# An antibody Fv against an RNA polymerase sigma subunit

The target was RNA polymerase subunit sigma from Paenibacillus.

Target sequence: MPDASNRSEHARVQSIVEQVQQGSTEAYSELIHIFQRRIYVYCHYLLGNNEEAEDAVQEVLVKGFYEIRRFRPGVSYSAWLYRIAYNHCMNVLKKRKRQRSIIQDYIFSYSSRIAGEVDHSDQIDQLLEQLKPEEKHILILKVIEQYTFDEMEAITGIRNVTLRKKYERIRKKLSSTKQKGGILHARSYGTTK

Starting Fv, with the heavy and light chains each numbered sequentially: VH: EVQLQQSGGELAKPGASVKMSCKSSGYTKTLFSEHWAKQAAGAGLEWIGYIYPYFGIAAYNAAFKGKATLAADKSSSTAYMAAAALTSEDSAVYYCARKTYVVILYWGQGTTLTVSS VL: DVLMTQAPLTLPVSLGDQASISCRSSQALLDGGGDNYFEWYLQKPGQSPALLIYKAFRPASGVPDRFSGSGSGTDFTLKISRVEAEDLGVYYCFQDLHVPFTFGGGTKLEIK

Structure prediction before any mutation:
């Protein structure tokens, strides 16, 4: 049962969230440990820039800490963090677009200095580079985090039917370029959910 | 690249306290955690705990709760470990280490603590 | 606490030999995302520990390809295809999934 491992992780996260909500700021370190790498990788794939991804993960986890008292269990805490991360990354991309006409060369070579902290093949980066930010968001939520489409509707605000159609188009794009990334293969079992 | 420079060796009497430091230089981020480990002479490594400097939040191995206290000064990029009520069993080399978003990668050179009997 | 049991405790070799070190954890180290939170460190004489392998099989930067890691869940193995003098020292396994994080007891690789 692949759901046993994922469900026990979700239950563990919910228990930690409740401890933090009841005043245990020390318990928040466990949430940082669980999510730090995941949020960093997510932001890195959306932004394509190590330094911006590091700033983003800090902003997401800081906001996650200060807003945790207002978190309602209608969606999972991880879904709520990914919503914060998505919104932050879209703001960064929006600012980047506005500044492009003034500072066109600022991004010339920084991505070539990526540290081994996102230690995946260039094939994964090439596949994801072909996707729009919304498509990367959908792919990461469905494949890497293994959310159902109903859960993704709660996270994204996009109707389940539309998410299914968008995901199918993403799958077709990736099939035509031959999936070589371990991350997509390692987390794609149980595709019916 | 991150470099960690630990404070010099300490000689202490039983019952005393010590405070050792770990200064980071190079590429560092405040959400990298600082970890501490103990290695007694002829023994293996034992994880003490970590601190997230940005939040000032620490977690400890239960075996070191009450013995070790972790702190960080973000402005000087320095982490500290204090140890109290020292006994000869606290004699060891103490390492600081920095965890990236993925793994503990960077290690200090170690601080030797000798508690006389 | 997760107990990390290494074998052997001492591994005498001749230069050029193949070496194999095992580590067993008392709890699974595989998370829901398919990653094993398991590392190998080498501590050479008089030095600090240095990362060799992370996430069970991924080599750290600069680690020679004669080092390989394998295993999943609770059983992990480090192999050295042709031992060189610079490989001598104590090898530690480490888990960073369950707090408190824990090391194995170490395996000393030494010349026969």
């Amino acid at each position: 049962m692949p759901d046993a491992s994922n469900r026990s992780e979700h239950a563990r996260v919910q228990s930690i969230v409740e401890q933090v909500q009841q005043g245990s700021t020390e318990a928040y370190s466990e949430l940082i440990h669980i999510f730090q790498r995941r949020i960093y990788v997510y932001c890195h794939y959306l932004l394509g820039n190590n330094e911006e991804a590091e700033d983003a993960v800090q902003e997401v986890l800081v906001k996650g800490f200060y807003e945790i008292r207002r978190f309602r269990p209608g969606v999972s805490y991880s879904a709520w963090l990914y919503r914060i991360a998505y919104n932050h990354c879209m703001n960064v991309l929006k600012k980047r677009k506005r500044q492009r006409s003034i500072i066109q060369d600022y991004i010339f070579s920084y991505s070539s200095r990526i540290a081994g902290e996102v230690d995946h093949s260039d094939q994964i980066d090439q596949l994801l580079e072909q996707l729009k930010p919304e498509e990367k968001h959908i792919l990461i939520l469905k494949v890497i985090e293994q959310y159902t489409f109903d859960e993704m509707e709660a996270i994204t605000g996009i109707r389940n039917v539309t998410l299914r159609k968008k995901y199918e188009r993403i799958r077709k794009k990736l099939s035509s370029t031959k999936q070589k990334g371990g991350i997509l293969h390692a987390r794609s079992y149980g595709t019916t959910k | 690249e991150v470099q960690l420079q630990q404070s010099g060796g300490e000689l202490a009497k039983p019952g005393a306290s010590v405070k050792m430091s770990c200064k980071s230089s190079g590429y560092t981020k405040t959400l990298f955690s600082e970890h501490w480990a103990k290695q007694a002479a002829g023994a293996g490594l034992e994880w003490i705990g970590y601190i997230y400097p940005y939040f000032g939040i620490a977690a400890y191995n239960a075996a070191f709760k009450g013995k070790a206290t972790l702190a960080a000064d973000k402005s000087s990029s320095t982490a500290y470990m204090a140890a109290a009520a020292l006994t000869s069993e606290d004699s060891a080399v103490y390492y600081c280490a920095r965890k990236t978003y993925v793994v503990i990668l960077y290690w200090g050179q170690g601080t030797t603590l000798t508690v006389s009997s | 606490d997760v107990l990390m049991t290494q074998a052997p405790l001492t591994l005498p070799v001749s230069l050029g030999d193949q070496a194999s070190i095992s580590c067993r954890s008392s709890q699974a180290l595989l998370d829901g995302g398919g990653d094993n939170y398991f590392e190998w460190y080498l501590q050479k004489p008089g030095q600090s520990p240095a990362l060799l392998i992370y996430k069970a099989f991924r080599p750290a930067s600069g680690v020679p390809d004669r080092f390989s890691g394998s295993g999943s869940g609770t059983d992990f193995t480090l192999k050295i295809s042709r031992v060189e003098a610079e490989d001598l020292g104590v090898y530690y396994c480490f888990q960073d999934l369950h707090v408190p994080f824990t090391f194995g007891g170490g395996t000393k690789l030494e010349i026969k």

All structures were predicted, and whether a swap strengthened, weakened or preserved binding was decided by computation rather than measurement.

## Light-chain loops

Trial 1 made the swap light G32S in CDR-L1, where the glycine only grazed target S5, N6 and E9. Predicted affinity stayed about the same. The serine hydrogen-bonded to target N6 and E9, but such bonds may do little more than replace those to water.

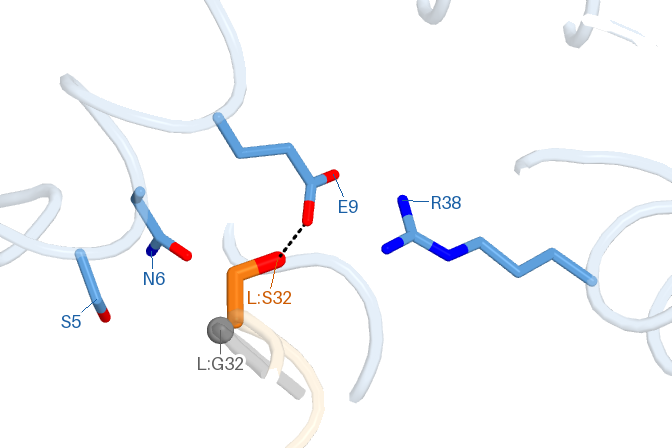
Light G32S near target S5, N6, E9 and R38, with the old side chain gray, the new one orange and target residues blue. Each close-up shows one of several predicted models, with close polar atoms joined by dashes; some don't hold up in repeat predictions, and the text doesn't count them.

Trial 2 tested light R58K in CDR-L2, whose arginine made only marginal contact with target D119. The modelled interaction held steady. Lysine packed against D119 and formed a salt bridge with it, suggesting that either positive side chain served equally well.

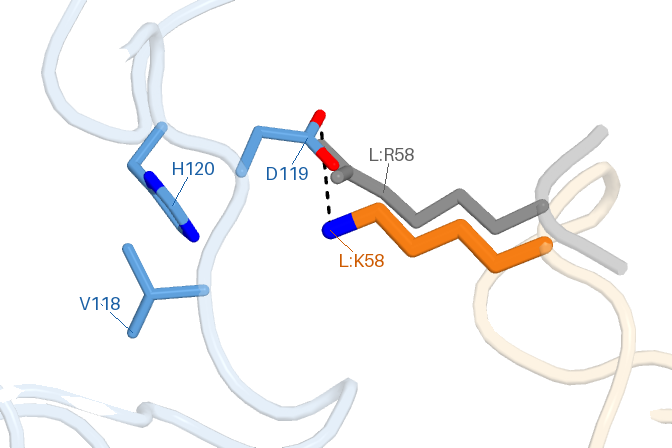
Light R58K beside target V118, D119 and H120.

In trial 3, light L97T replaced a CDR-L3 leucine that brushed target R12 and H33. By the model, the design was about as likely to bind as the parent. Threonine still brushed H33, while light Y37 gained packing and a hydrogen bond with target R37. The leucine had probably contributed little.

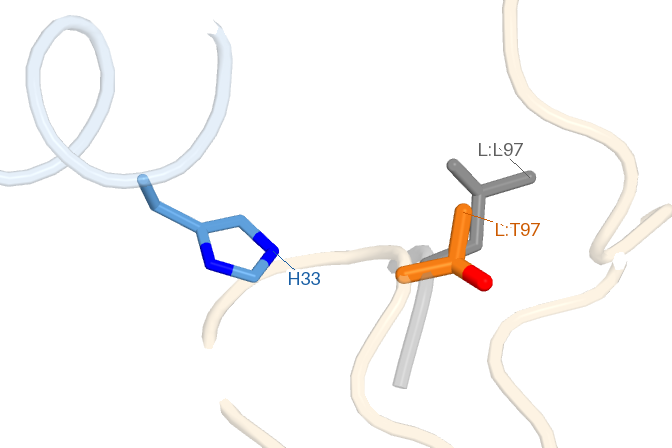
Light L97T next to target H33.

Trial 4 returned to the glycine grazing target S5, N6 and E9, with light G32R. Predicted affinity barely moved. The arginine formed a salt bridge with target E9 and hydrogen bonds with N6 and the E145 backbone. It also lay against target R38, where repulsion between like charges may have cancelled the gains.

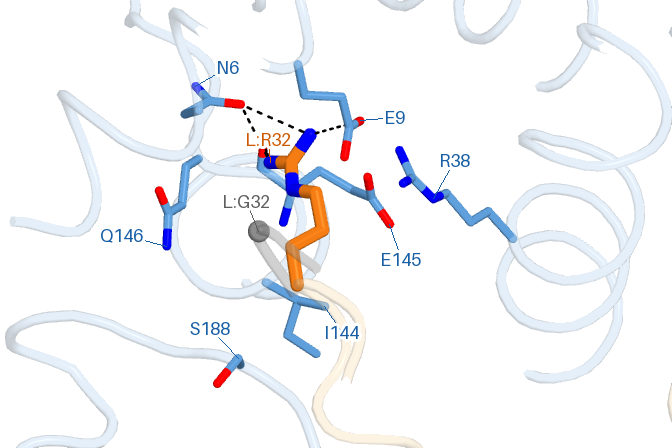
Light G32R among target N6, E9, R38 and E145.

## CDR-H1 and CDR-L1

Trial 5 introduced heavy L31N. The leucine had packed against target Q58 and hydrogen-bonded to Q36 through its own backbone. The modelled interface was about as good as before. Asparagine kept the backbone bond but lost the packing, and heavy F55 lost contact with target F65, while heavy Y101 gained contact with target R37. The leucine side chain therefore seemed dispensable.

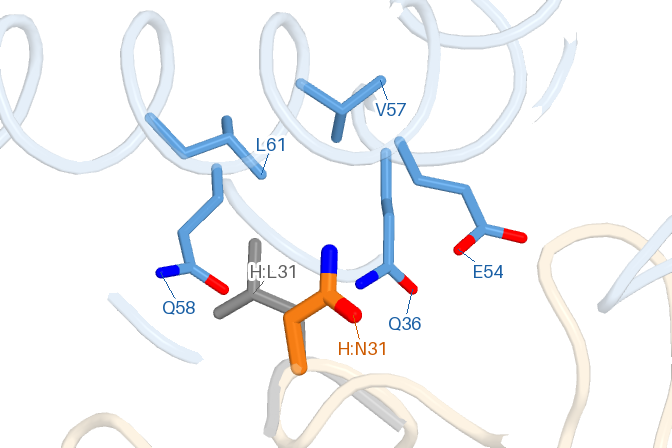
Heavy L31N near target Q36, E54 and Q58.

Trial 6 combined heavy K29G with light G33A. The lysine had formed salt bridges with target E54 and D55, and the glycine had no stable contact. Together the swaps left predicted affinity essentially unchanged. The salt bridges disappeared, as did the packing of heavy L31 on target Q58, and the alanine just reached target E9 and R38. Either the bridges were worth little or the alanine compensated.

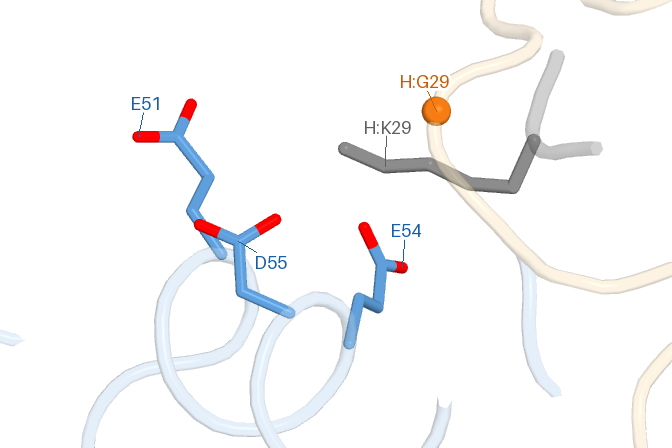
Heavy K29G beside target E51, E54 and D55.

In trial 7, that same free glycine received the swap light G33Q. The modelled interaction got stronger, and this design became the parent. Glutamine packed against target R38 and hydrogen-bonded to E145, while light Y54 gained a bond to the backbone of target G116. A long, neutral, polar side chain probably suited a spot flanked by opposite charges, even though light D31 now sat near the like-charged target E9.

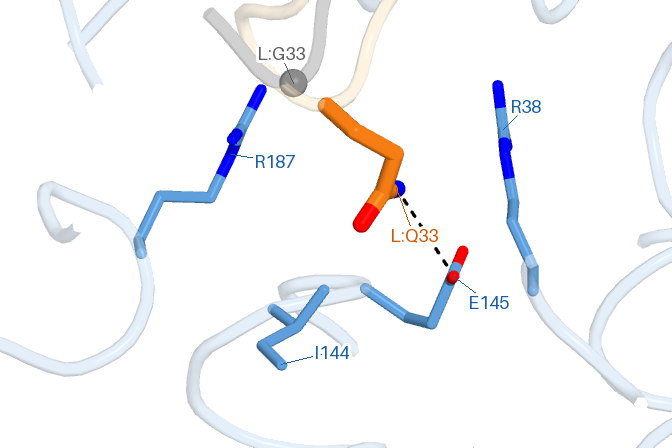
Light G33Q near target R38, I144, E145 and R187.

## CDR-H2 and the light-chain loops

Trial 8 paired heavy A58M with light P59S. The alanine had lightly touched target E26, and the proline had no lasting contact. By the model, this design was far less likely to bind. No reliable pose emerged, so contacts could not explain the result. Methionine may have crowded the interface, or losing proline may have loosened CDR-L2.

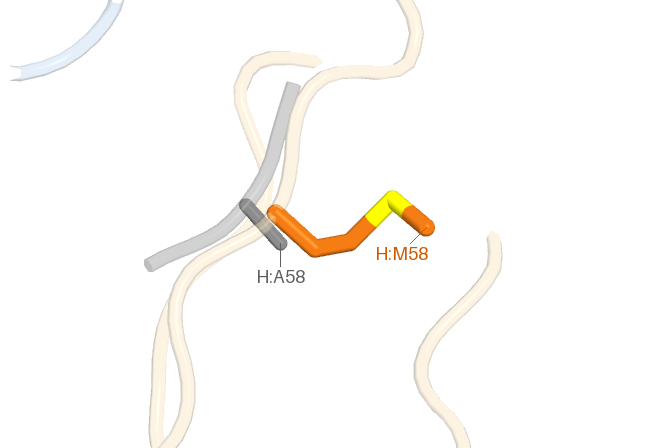
Heavy A58M, with no target residue close enough to be drawn.

Trial 9 made heavy I57L and light G32S together. In the parent, the isoleucine packed against target T25, E26, Y28 and S29, and the glycine backbone hydrogen-bonded to target E9. Predicted affinity increased, and both swaps were carried forward.

Leucine packed only against target Y28. Serine kept the backbone bond, added another hydrogen bond to target E9, and packed against N6 and E9. Elsewhere, heavy K99 settled against target H33, and the light L97 backbone bonded to target R12. The serine had been neutral alone in the starting design, so the gain could reflect the leucine, the serine's new neighbor light Q33, or a combination.

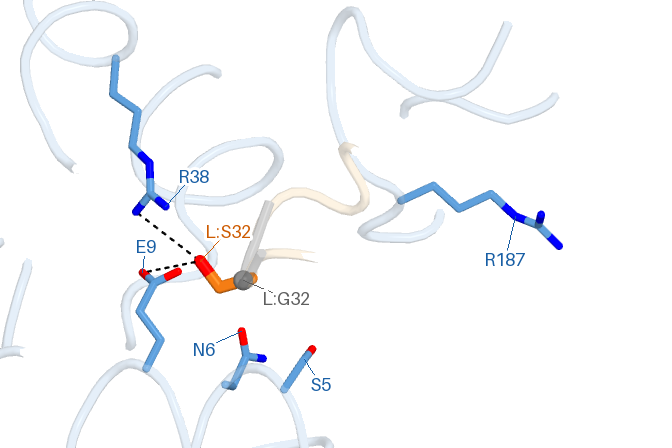
Light G32S with target S5, N6, E9 and R38.

Trial 10 joined heavy Y52E to light Q33T. The tyrosine had rested on target S29 and I32, and the glutamine on target R38. The modelled interface deteriorated sharply. Glutamate retained only the I32 contact, threonine still met R38, and the pose shifted. Heavy Y50 lost its hydrogen bond to target S29, and the contacts of heavy K99 with target H33 and light L97 with target R12 vanished. A charge beside nonpolar I32 was a plausible cause, but the shorter threonine could also have mattered.

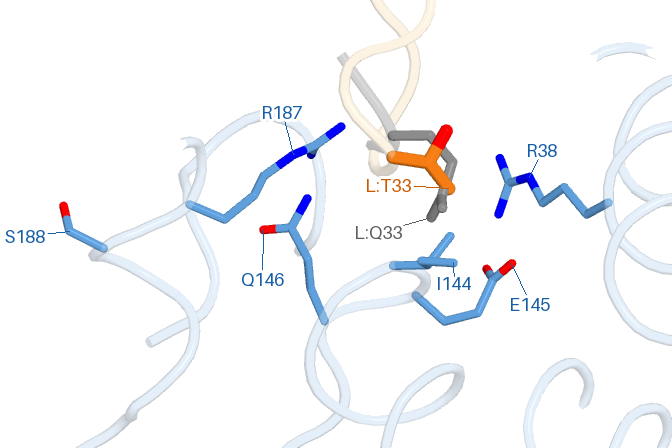
Light Q33T near target R38, E145 and R187.

Trial 11, heavy Y50F, removed the hydroxyl from a tyrosine that both packed against and hydrogen-bonded to target S29. Predicted affinity decreased steeply. The ring still packed there, but the bond was gone, along with the heavy K99 contact on target H33 and the light S32 backbone bond to target E9. The hydroxyl probably helped seat the whole Fv.

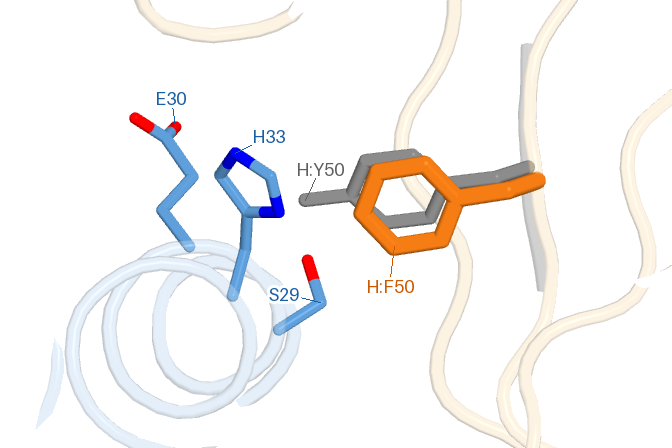
Heavy Y50F facing target S29, E30 and H33.

## CDR-L2 and the heavy-chain aromatics

In trial 12, light R58Y replaced an arginine that, in this parent, formed a salt bridge with target D119. The modelled interaction got weaker. Tyrosine only skimmed target L184 and H185, and heavy Y101 lost its packing on target V57, although other residues gained contacts with target R187 and G190. Since lysine had been tolerated earlier, the positive charge was probably what mattered.

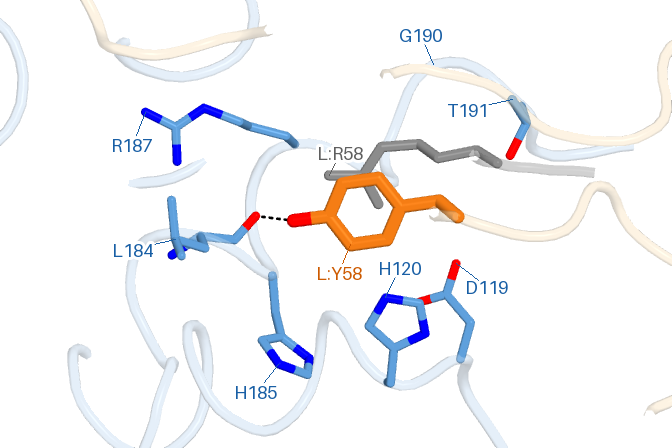
Light R58Y near target D119, L184 and H185.

Trial 13 tested heavy Y27N. This tyrosine had bonded to target E54 in the starting design but had no persistent contact in the parent. The variant was less likely to bind, by the model. Asparagine made no stable contact either, so local contacts did not explain the decline. Farther away, heavy K99 left target H33 and light L97 lost its bond to target R12, while light K55 gained a salt bridge with target D119. The tyrosine may have supported the shape of CDR-H1.

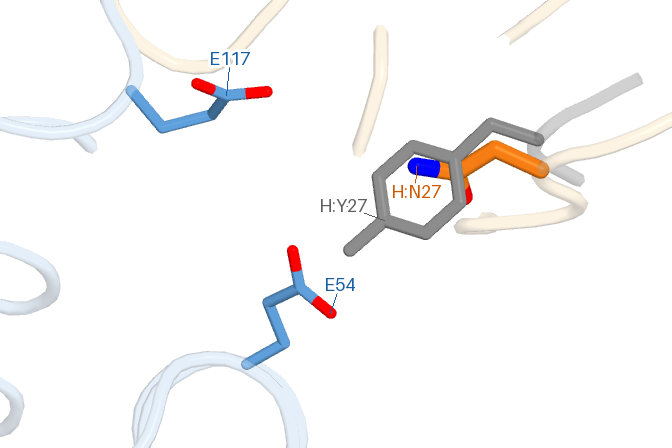
Heavy Y27N with target E54 and E117.

Trial 14 combined heavy F55I and light R58H. The phenylalanine had nestled among target Y28, I32, L61, V62 and F65, and the arginine had paired with target D119. There was a large decrease in predicted affinity. Isoleucine scarcely reached I32 and V62, and histidine held no contact. Heavy K99 and Y101 also lost their packing on target H33 and V57, respectively. An underfilled hydrophobic patch was a likely contributor, but its cost could not be separated from that of the lost salt bridge.

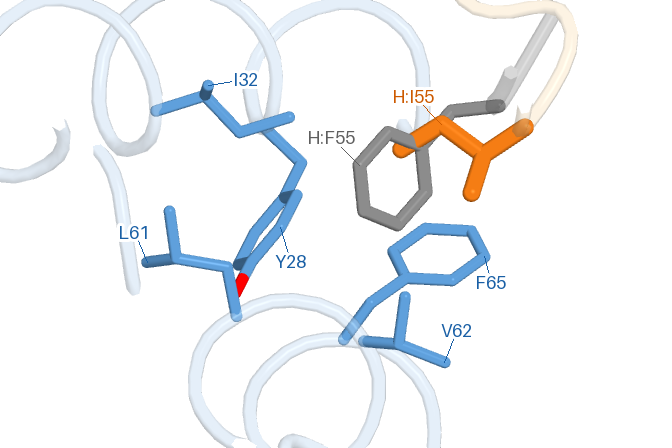
Heavy F55I against target Y28, I32, L61, V62 and F65.

## CDR-L3

Trial 15 made the swap light H98L, at a histidine with no regular target contact. The modelled interface improved, and the swap was kept. Leucine packed against target R12, probably along the nonpolar stretch of its side chain, and heavy Y101 gained packing on target R37. These contacts apparently outweighed the loss of the light L97 backbone bond to R12 and the approach of light K55 to the like-charged R37.

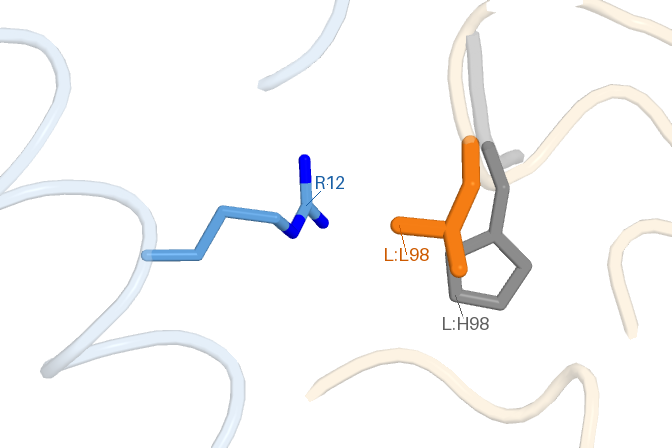
Light H98L beside target R12.

## The whole interface

The best design came from trial 15 and carried heavy I57L with light G32S, G33Q and H98L. Its interface was confidently predicted, and by the model it was far more likely to bind than the starting Fv.

Final sequence: VH: EVQLQQSGGELAKPGASVKMSCKSSGYTKTLFSEHWAKQAAGAGLEWIGYIYPYFGLAAYNAAFKGKATLAADKSSSTAYMAAAALTSEDSAVYYCARKTYVVILYWGQGTTLTVSS VL: DVLMTQAPLTLPVSLGDQASISCRSSQALLDSQGDNYFEWYLQKPGQSPALLIYKAFRPASGVPDRFSGSGSGTDFTLKISRVEAEDLGVYYCFQDLLVPFTFGGGTKLEIK

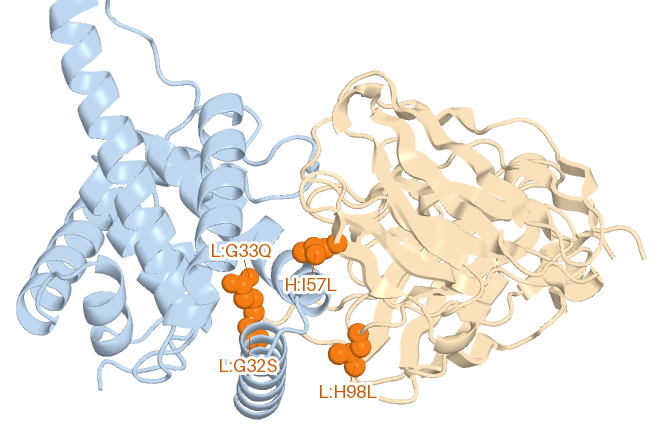
The final complex, with the target pale blue, the binder pale orange and side chains that differ from the start as orange spheres.

The predictions favored an aromatic core on the target's helices. Heavy Y50 needed its hydroxyl for target S29, the clearest single requirement. Heavy Y52 on target S29 and I32, and heavy F55 in the patch of target Y28, I32, L61, V62 and F65, also looked worth keeping, although both were changed only in paired swaps. Heavy Y54 on target Q58 and V62, and heavy Y101 on target Q36, R37, Y40 and E54, extended this core but were never varied.

Around it, the model favored glutamine at light 33 for target R38 and E145, leucine at light 98 for target R12, and a positive charge at light 58 for target D119. Serine at light 32, facing target N6 and E9, was favored only in combination with leucine at heavy 57.

The predictions argued against removing the heavy Y50 hydroxyl, replacing heavy Y27 with asparagine or neutralizing light 58, and strongly against the pairs heavy A58M with light P59S, heavy Y52E with light Q33T, and heavy F55I with light R58H. Extra hydrogen bonds or salt bridges alone often brought no predicted gain.